Designing a minibinder for a NUDIX domain-containing protein

The target is a NUDIX domain-containing protein from Phyllobacteriaceae.

Target sequence: MANAPIPAVSVVLRKGDAFLLVKRGRAPNLGLWAFPGGKVEAGESLEDAVRRELLEETGLSATDYRLLRMIPLVGDWGSFHLHVFSAVANGANPTAGDDAAEVGWFAVDAMEDLPATPSTIEVAREILGQGVSLTRHDTPAGCPS

Starting binder sequence: PSLEDVKAYVKKYREEISAQQLQVIGLPVSKIAETGTKEQLKVFIDFIEFLIEKSGGKSPYLKHQREMLKKALNQ

Structure prediction before any mutation:
């Protein structure tokens, strides 16, 4: 019997044409770059989870959170519903913290040279209007950021 | 997962994966690296090498995943 998908969140922050990414400091996805985010904890709303993850991983706070989409990441060994938000950062410089090994701002062409999670690349391209659909559900899921 | 589960997973995706799917595929590399037997790791490394070749050697994601699995195999 399939388990219920694990809810997860991520947040897209922009500075000009660059996106804020963190390098994962532990499993799942150790060493991969992704948008700040993580699993939703018990009793936590999606927005509370994403605010918490952004602060823990980067030291930033943000305003104007808007849910952009949900990406179902379904695989044989686990599934997630990744809820992707956009937000506006409060202007502070990010500092890697908690489970993040590094943090930085990357333009999408620089992101393509990074070992980034597939969902990170897909979301960045869609936001910039580069024409990649995020509604595909026929691939095995990786772990969300 | 058992060794047979890993083999079945790899067989399914070798036969079904398109070039377009390579860009969005999420791989259970962290789980296999953390909990996999040496036999499971070898099967999955072979699969990742296949995916790297199919992508034309241009995927930093897949190369990273390969190195994580190789590190796990050597421990």
């Amino acid at each position: 019997m399939a388990n219920a998908p694990i809810p997860a969140v991520s947040v897209v922050l922009r500075k000009g044409d660059a996106f804020l990414l963190v390098k994962r400091g532990r499993a799942p996805n150790l060493g991969l770059w992704a948008f700040p985010g993580g699993k939703v904890e018990a009793g936590e709303s999606l927005e509370d989870a994403v605010r918490r993850e952004l602060l823990e991983e980067t030291g930033l706070s943000a305003t104007d959170y808007r849910l952009l989409r949900m990406i179902p990441l379904v695989g044989d060994w686990g599934s997630f519903h990744l809820h992707v938000f956009s937000a506006v950062a409060n202007g502070a410089n990010p500092t890697a913290g908690d489970d993040a090994a590094e943090v930085g701002w990357f333009a999408v062409d620089a992101m393509e040279d990074l070992p980034a999670t597939p969902s990170t690349i897909e979301v960045a391209r869609e936001i910039l209007g580069q024409g990649v659909s995020l509604t595909r559900h026929d691939t095995p899921a990786g772990c969300p950021s | 997962p058992s060794l047979e589960d890993v083999k079945a997973y790899v067989k399914k995706y070798r036969e079904e994966i398109s070039a377009q799917q390579l860009q969005v595929i999420g791989l259970p590399v962290s789980k296999i690296a953390e909990t996999g037997t040496k036999e499971q790791l070898k099967v999955f490394i072979d699969f990742i090498e296949f995916l790297i070749e199919k992508s034309g050697g241009k995927s930093p994601y897949l190369k990273h995943q390969r190195e994580m699995l190789k590190k796990a195999l050597n421990q």

All structures here are modeled, and every effect on binding is a prediction, not a measurement.

1. Binder Phe44 grazes target Trp77, and binder Met68 rests against target Leu30. Is F44L+M68F predicted to harm binding? No, it is about neutral, and the start remains the running best. Phe68 keeps the Leu30 contact, suggesting that either hydrophobic side chain serves. The binder shifts, and its Leu44 and Ile32 lie clear of Trp77.

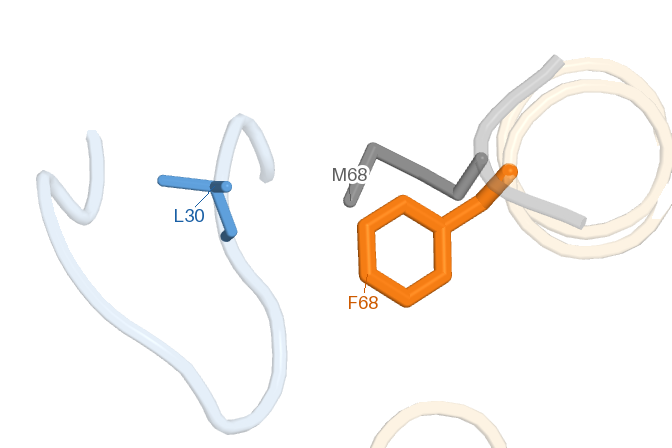
M68F beside target Leu30, with the old side chain gray, the new one orange and target residues blue. The close-ups each come from a single predicted structure, whose polar contacts are dashed; only those that persist from model to model count as bonds in the text.

2. In the binder's first helix, Asp5 brushes target Trp77 and Val6 leans on it. How does D5P+V6A change predicted binding? It erodes it. Neither new residue holds a contact, and binder Pro1 and Tyr9 also lose Trp77. Proline may distort the helix, while alanine offers the ring less surface.

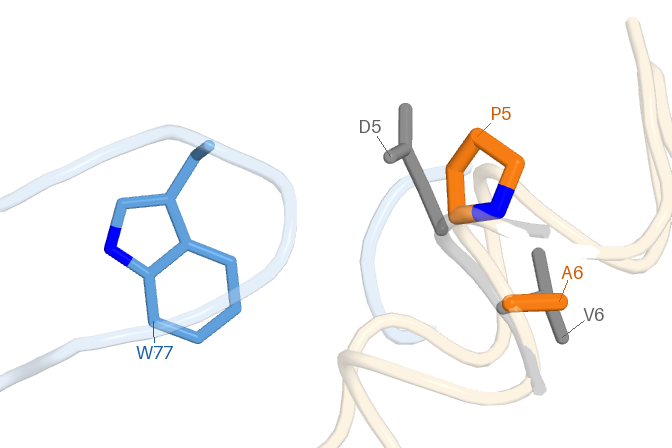
D5P and V6A near target Trp77.

3. Binder Tyr13 lightly touches target Asp76, as binder Val24 does target Pro118 and Glu122. Is Y13M+V24L tolerated without loss of affinity? No, predicted affinity falls. The mutant has no reliable placement, and such faint original contacts do not explain why.

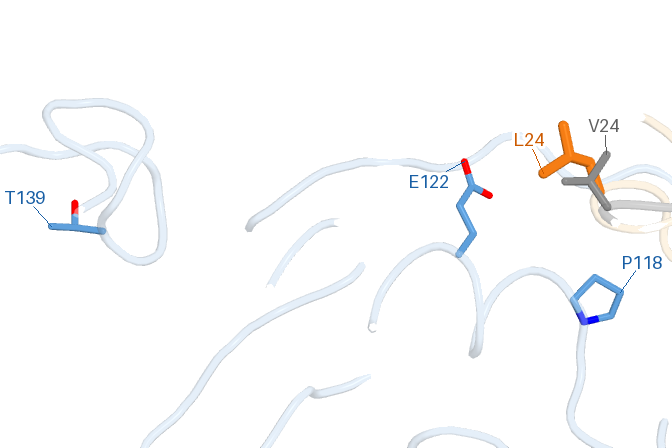
V24L with target Pro118, Glu122 and Thr139.

4. Binder Ile25 has no lasting contact, while binder Tyr61 lies against target Leu32 and Pro118. Is there any benefit from I25Q+Y61W? None; it is a large predicted liability, with no dependable binding geometry. Tryptophan may be too bulky here, or glutamine may weaken the binder's own hydrophobic packing.

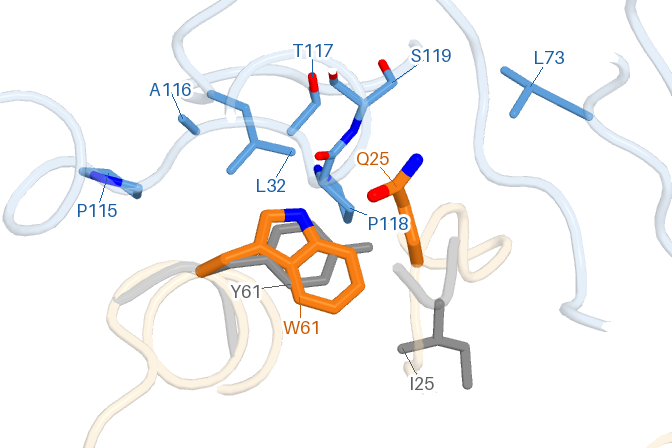
I25Q+Y61W overlaid on the earlier pose, with target Leu32, Leu73 and Pro115 through Ser119.

5. Binder Ser30 meets target Pro28 and hydrogen-bonds to the Asn29 backbone; binder Pro60 sits against target Asp113 and Leu114, and Tyr61 against Leu32 and Pro118. True or false: S30D+P60I+Y61D changes binding very little. False; predicted binding deteriorates sharply, and the arrangement becomes uncertain. A charge on Tyr61's nonpolar patch is a plausible cause, though all three substitutions could contribute.

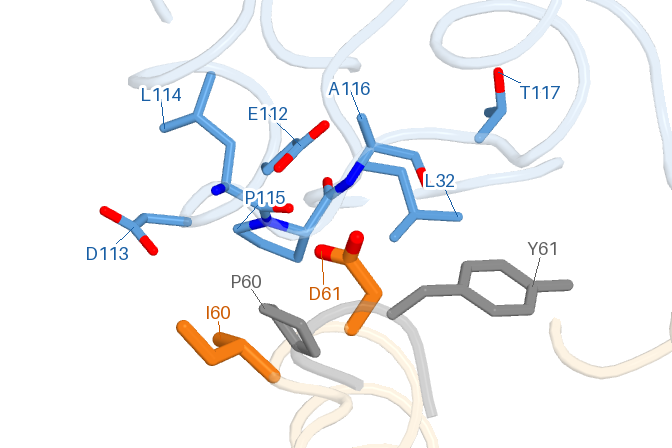
P60I and Y61D overlaid on the earlier pose, with target Leu32 and Glu112 through Thr117.

6. Binder Gln21 makes no stable contact, whereas Pro60 adjoins target Asp113 and Leu114. What affinity change is expected for Q21T+P60D? A large decrease, with no trustworthy model of the complex. Aspartate may be repelled by Asp113, or the fourth helix may need proline's rigidity.

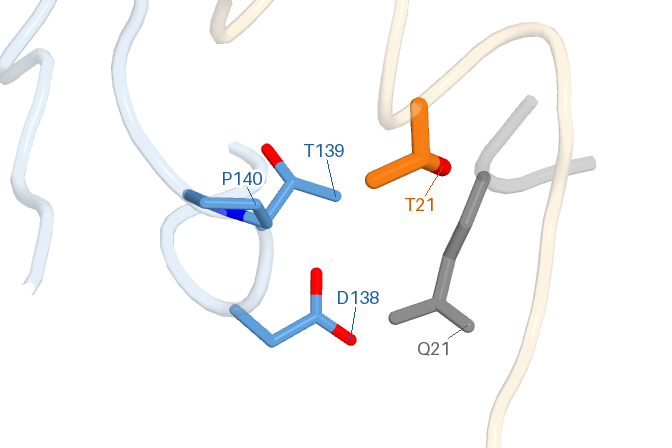
Q21T overlaid on the earlier pose, near target Asp138, Thr139 and Pro140.

7. Binder Gln23 skims target Pro118 and Glu122, and Pro60 lies by target Asp113 and Leu114. Is Q23R+P60R deleterious? Yes, predicted binding drops and the placement is unresolved. Mutants with hydrophobic, acidic and basic residues at 60 have all lost ground, hinting that proline's shape matters, although each carries other substitutions.

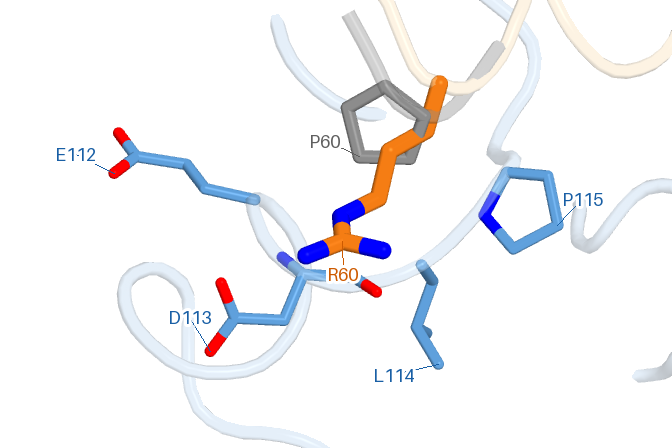
P60R beside target Glu112 through Pro115.

8. In the binder's second helix, Gln20 has no regular partner and Lys31 lies along target Trp77. What does Q20N+K31M do to predicted binding? It boosts it, and this mutant becomes the running best. The binder repositions, and its Ile32 leaves Trp77. Asn20 finds no partner, while Met31 keeps the ring contact, perhaps suiting it better as an uncharged chain; their effects cannot be separated.

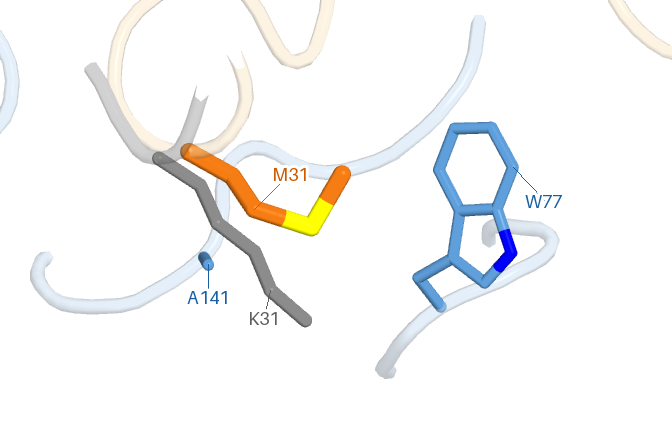
K31M with target Trp77 and Ala141.

9. Binder His64 hydrogen-bonds to the target's Leu30 backbone and nestles against Gly31, Leu32 and Pro115. Is H64D tolerated? No, much of the predicted affinity is lost, along with any clear placement. Aspartate probably cannot reproduce the ring's fit or hydrogen bond, and it brings charge to a largely nonpolar site.

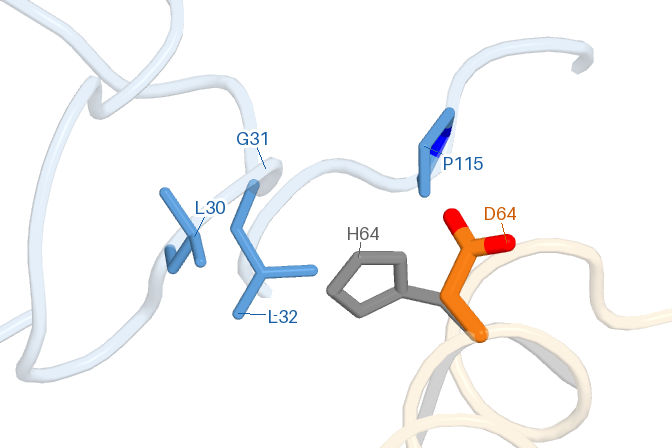
H64D overlaid on the earlier pose, with target Leu30, Gly31, Leu32 and Pro115.

10. Binder Val24 now only grazes target Thr135. Does V24M bring any benefit? Yes, a predicted gain, making it the running best. The binder shifts and Met24 reaches target Leu73, Gly75 and Phe80, where a long, flexible hydrophobic chain seems to fit well. Binder Lys12 and Tyr13 also gain target Asp76, and Asn20 hydrogen-bonds to the target's Pro72 backbone.

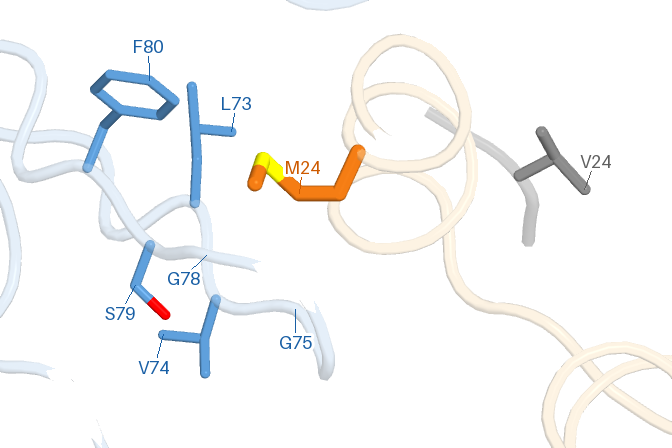
V24M, with the old binder overlaid on the new pose, near target Leu73, Val74, Gly75, Gly78, Ser79 and Phe80.

11. Binder Tyr9 touches target Asp76 and Trp77, Lys12 forms a salt bridge with Asp76, and Tyr61 covers target Leu32, Thr117 and Pro118. True or false: Y9R+K12N+Y61N makes little difference. False; predicted binding is far weaker and the geometry doubtful. Removing two aromatic rings and a charge pair together probably undermines both patches.

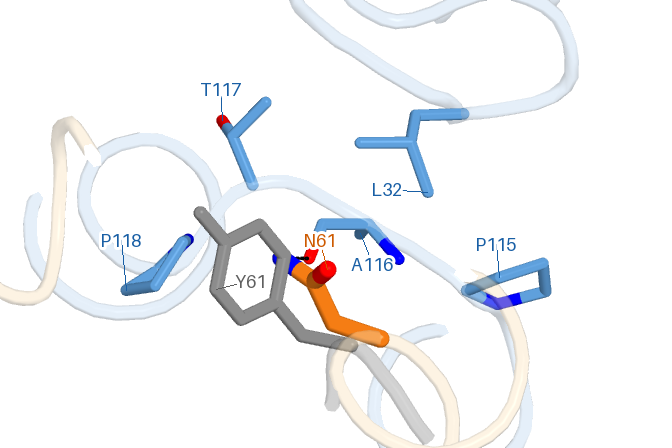
Y61N with target Leu32 and Pro115 through Pro118.

12. Binder Gln23 now contacts target Leu73, Pro118 and Ser119, hydrogen-bonding to Ser119's backbone and side chain. How is affinity expected to change with Q23Y? It decreases. Tyr23 retains Leu73 and Pro118 but loses both hydrogen bonds, the likely cost. Binder Asn20 also lets go of target Pro72 and Leu73, although Met24 gains Val74.

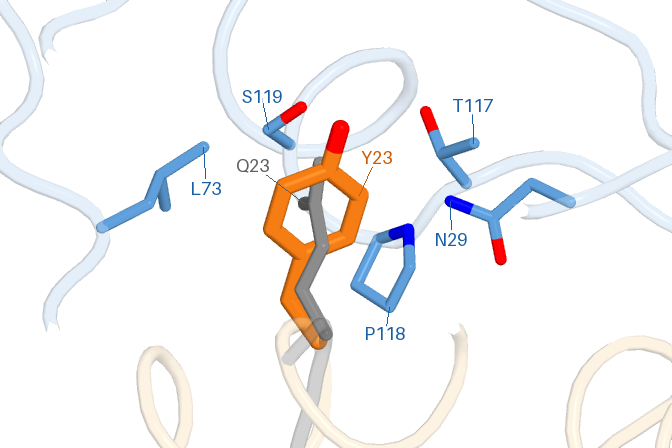
Q23Y with target Asn29, Leu73 and Thr117 through Ser119.

13. Binder Met31 rests on target Trp77. Is M31I predicted to be harmful? No, it is roughly neutral, and methionine stays. Ile31 meets the same ring, joined by binder Leu27, so this spot apparently accepts either hydrophobic shape.

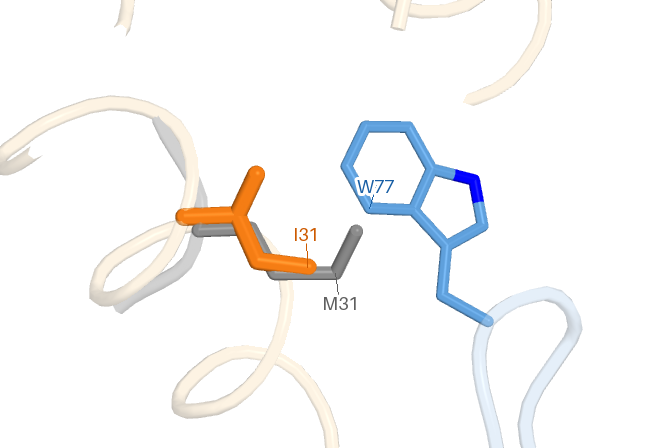
M31I beside target Trp77.

14. Binder Pro1 touches target Trp77, and Gln23 hydrogen-bonds to target Ser119 beside Leu73 and Pro118. How does P1M+Q23E affect predicted binding? It strengthens it, giving a new running best. Both new residues keep their predecessors' contacts, while binder Lys12 fits less closely against target Asp76. Glutamate may accept Ser119's hydrogen bonds more strongly, but the contacts do not show which substitution helps.

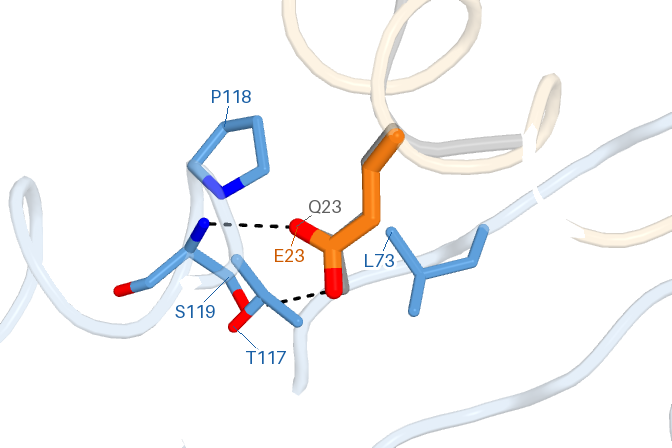
Q23E with target Leu73 and Thr117 through Ser119.

15. Binder Leu27 lies against target Pro28, Gly78 and Phe80. Is L27H tolerated? Yes, with predicted affinity essentially unchanged, so leucine is retained. His27 loses Gly78 but keeps Pro28 and Phe80, suggesting that a more polar ring can do the same job.

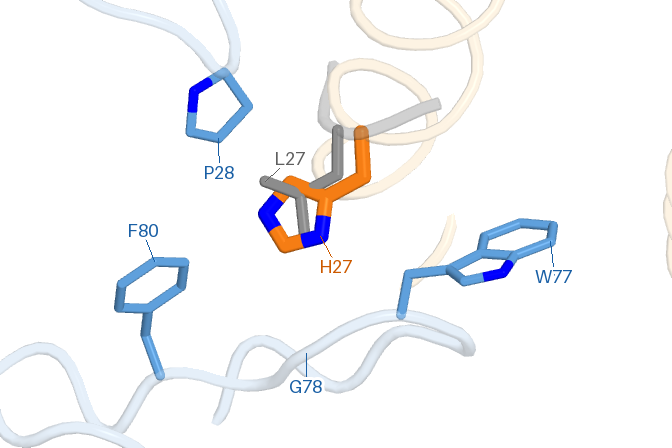
L27H with target Pro28, Trp77, Gly78 and Phe80.

16. Binder Tyr13 touches and hydrogen-bonds to target Asp76. Is anything gained from Y13D? No real benefit or harm is predicted, and tyrosine stays. Asp13 makes no lasting contact, so that hydrogen bond appears dispensable. Elsewhere, binder Leu22 gains target Pro118 and Glu23 sits less snugly against target Ser119.

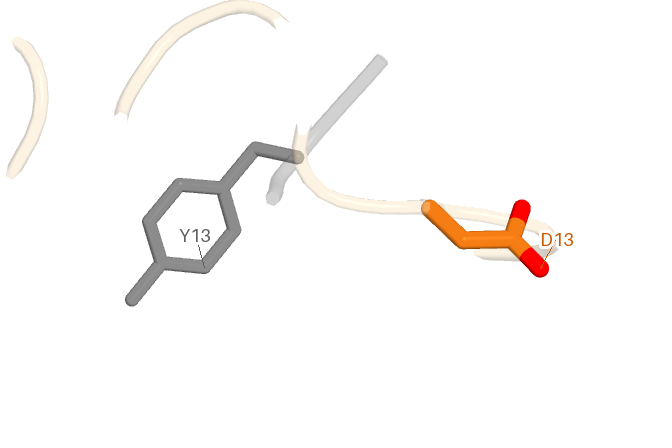
Y13D, with the old binder overlaid on the new pose and no target residue close enough to draw.

17. Binder Leu27 contacts target Pro28, Gly78 and Phe80. True or false: L27F changes predicted binding very little. True, and the running best stands. Like histidine, phenylalanine keeps Pro28 and Phe80 and gives up Gly78, so the position seems permissive.

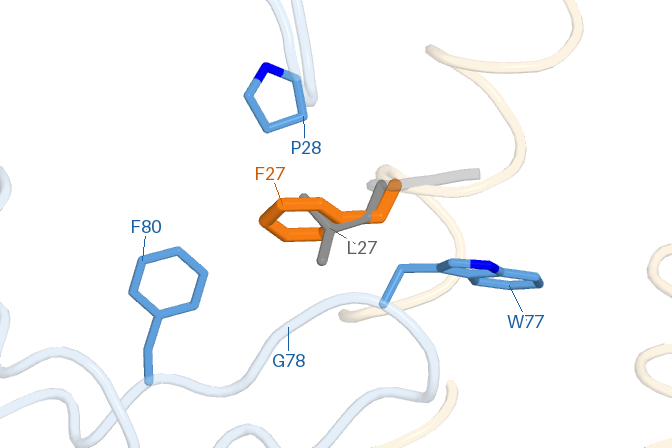
L27F with target Pro28, Trp77, Gly78 and Phe80.

18. Binder Ala19 brushes target Pro118, Gly26 skims target Pro28 and Asn29, and the binder's own Pro28 meets target Trp77. What affinity change is expected for A19S+G26P+P28V? An increase, and the mutant becomes the running best. Ser19 hydrogen-bonds to target Glu122, Pro26 reaches target Leu32, and Val28 keeps Trp77. Binder Tyr61 gains target Thr117, while Leu27 loses Gly78 and Phe80 and Tyr13 loosens against Asp76. The added hydrogen bond and nonpolar contact may outweigh those losses, but no substitution is tested alone.

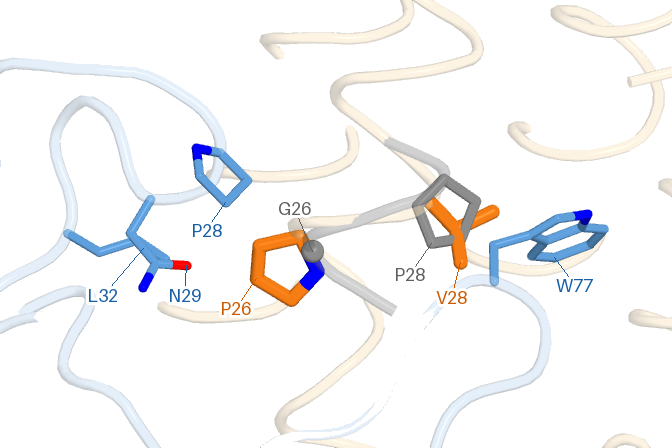
G26P and P28V with target Pro28, Asn29, Leu32 and Trp77.

The best design overall carries P1M+A19S+Q20N+Q23E+V24M+G26P+P28V+K31M. It is predicted to bind far better than the start, with a confidently modeled interface.

Final binder sequence: MSLEDVKAYVKKYREEISSNQLEMIPLVVSMIAETGTKEQLKVFIDFIEFLIEKSGGKSPYLKHQREMLKKALNQ

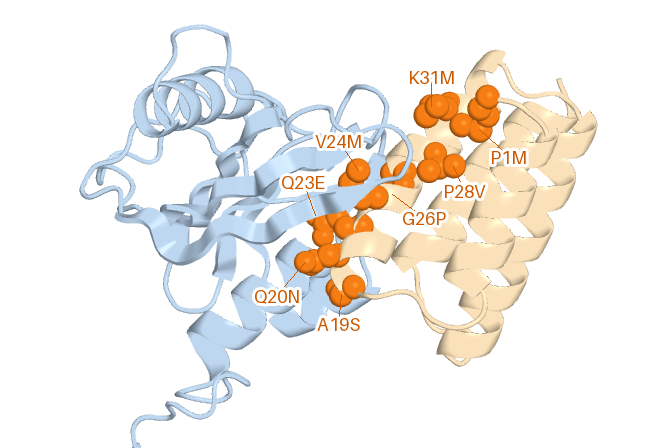
The final complex, with the target pale blue, the binder pale orange and side chains that differ from the start as orange spheres.

The predictions favor a binder that covers the target's nonpolar patches and adds a few well-placed hydrogen bonds. Binder Met24, the one gain traced to a single substitution, lies across target Leu73, Val74, Gly75 and Phe80. Target Trp77 is met by hydrophobic or aromatic side chains at binder positions 1, 9, 28 and 31. Glutamate or glutamine at 23 pairs with target Ser119, supported by binder Asn20 at the Pro72 backbone, Ser19 at Glu122 and Lys12 at Asp76.

Around target Leu32 and Asp113 through Pro118, the models favor keeping binder Pro60, Tyr61 and His64, though only His64 is tested alone. Binder positions 13 and 27 allow some variety. The predictions argue against aspartate at 64, tyrosine at 23 and, less certainly, disturbing the start of the first helix.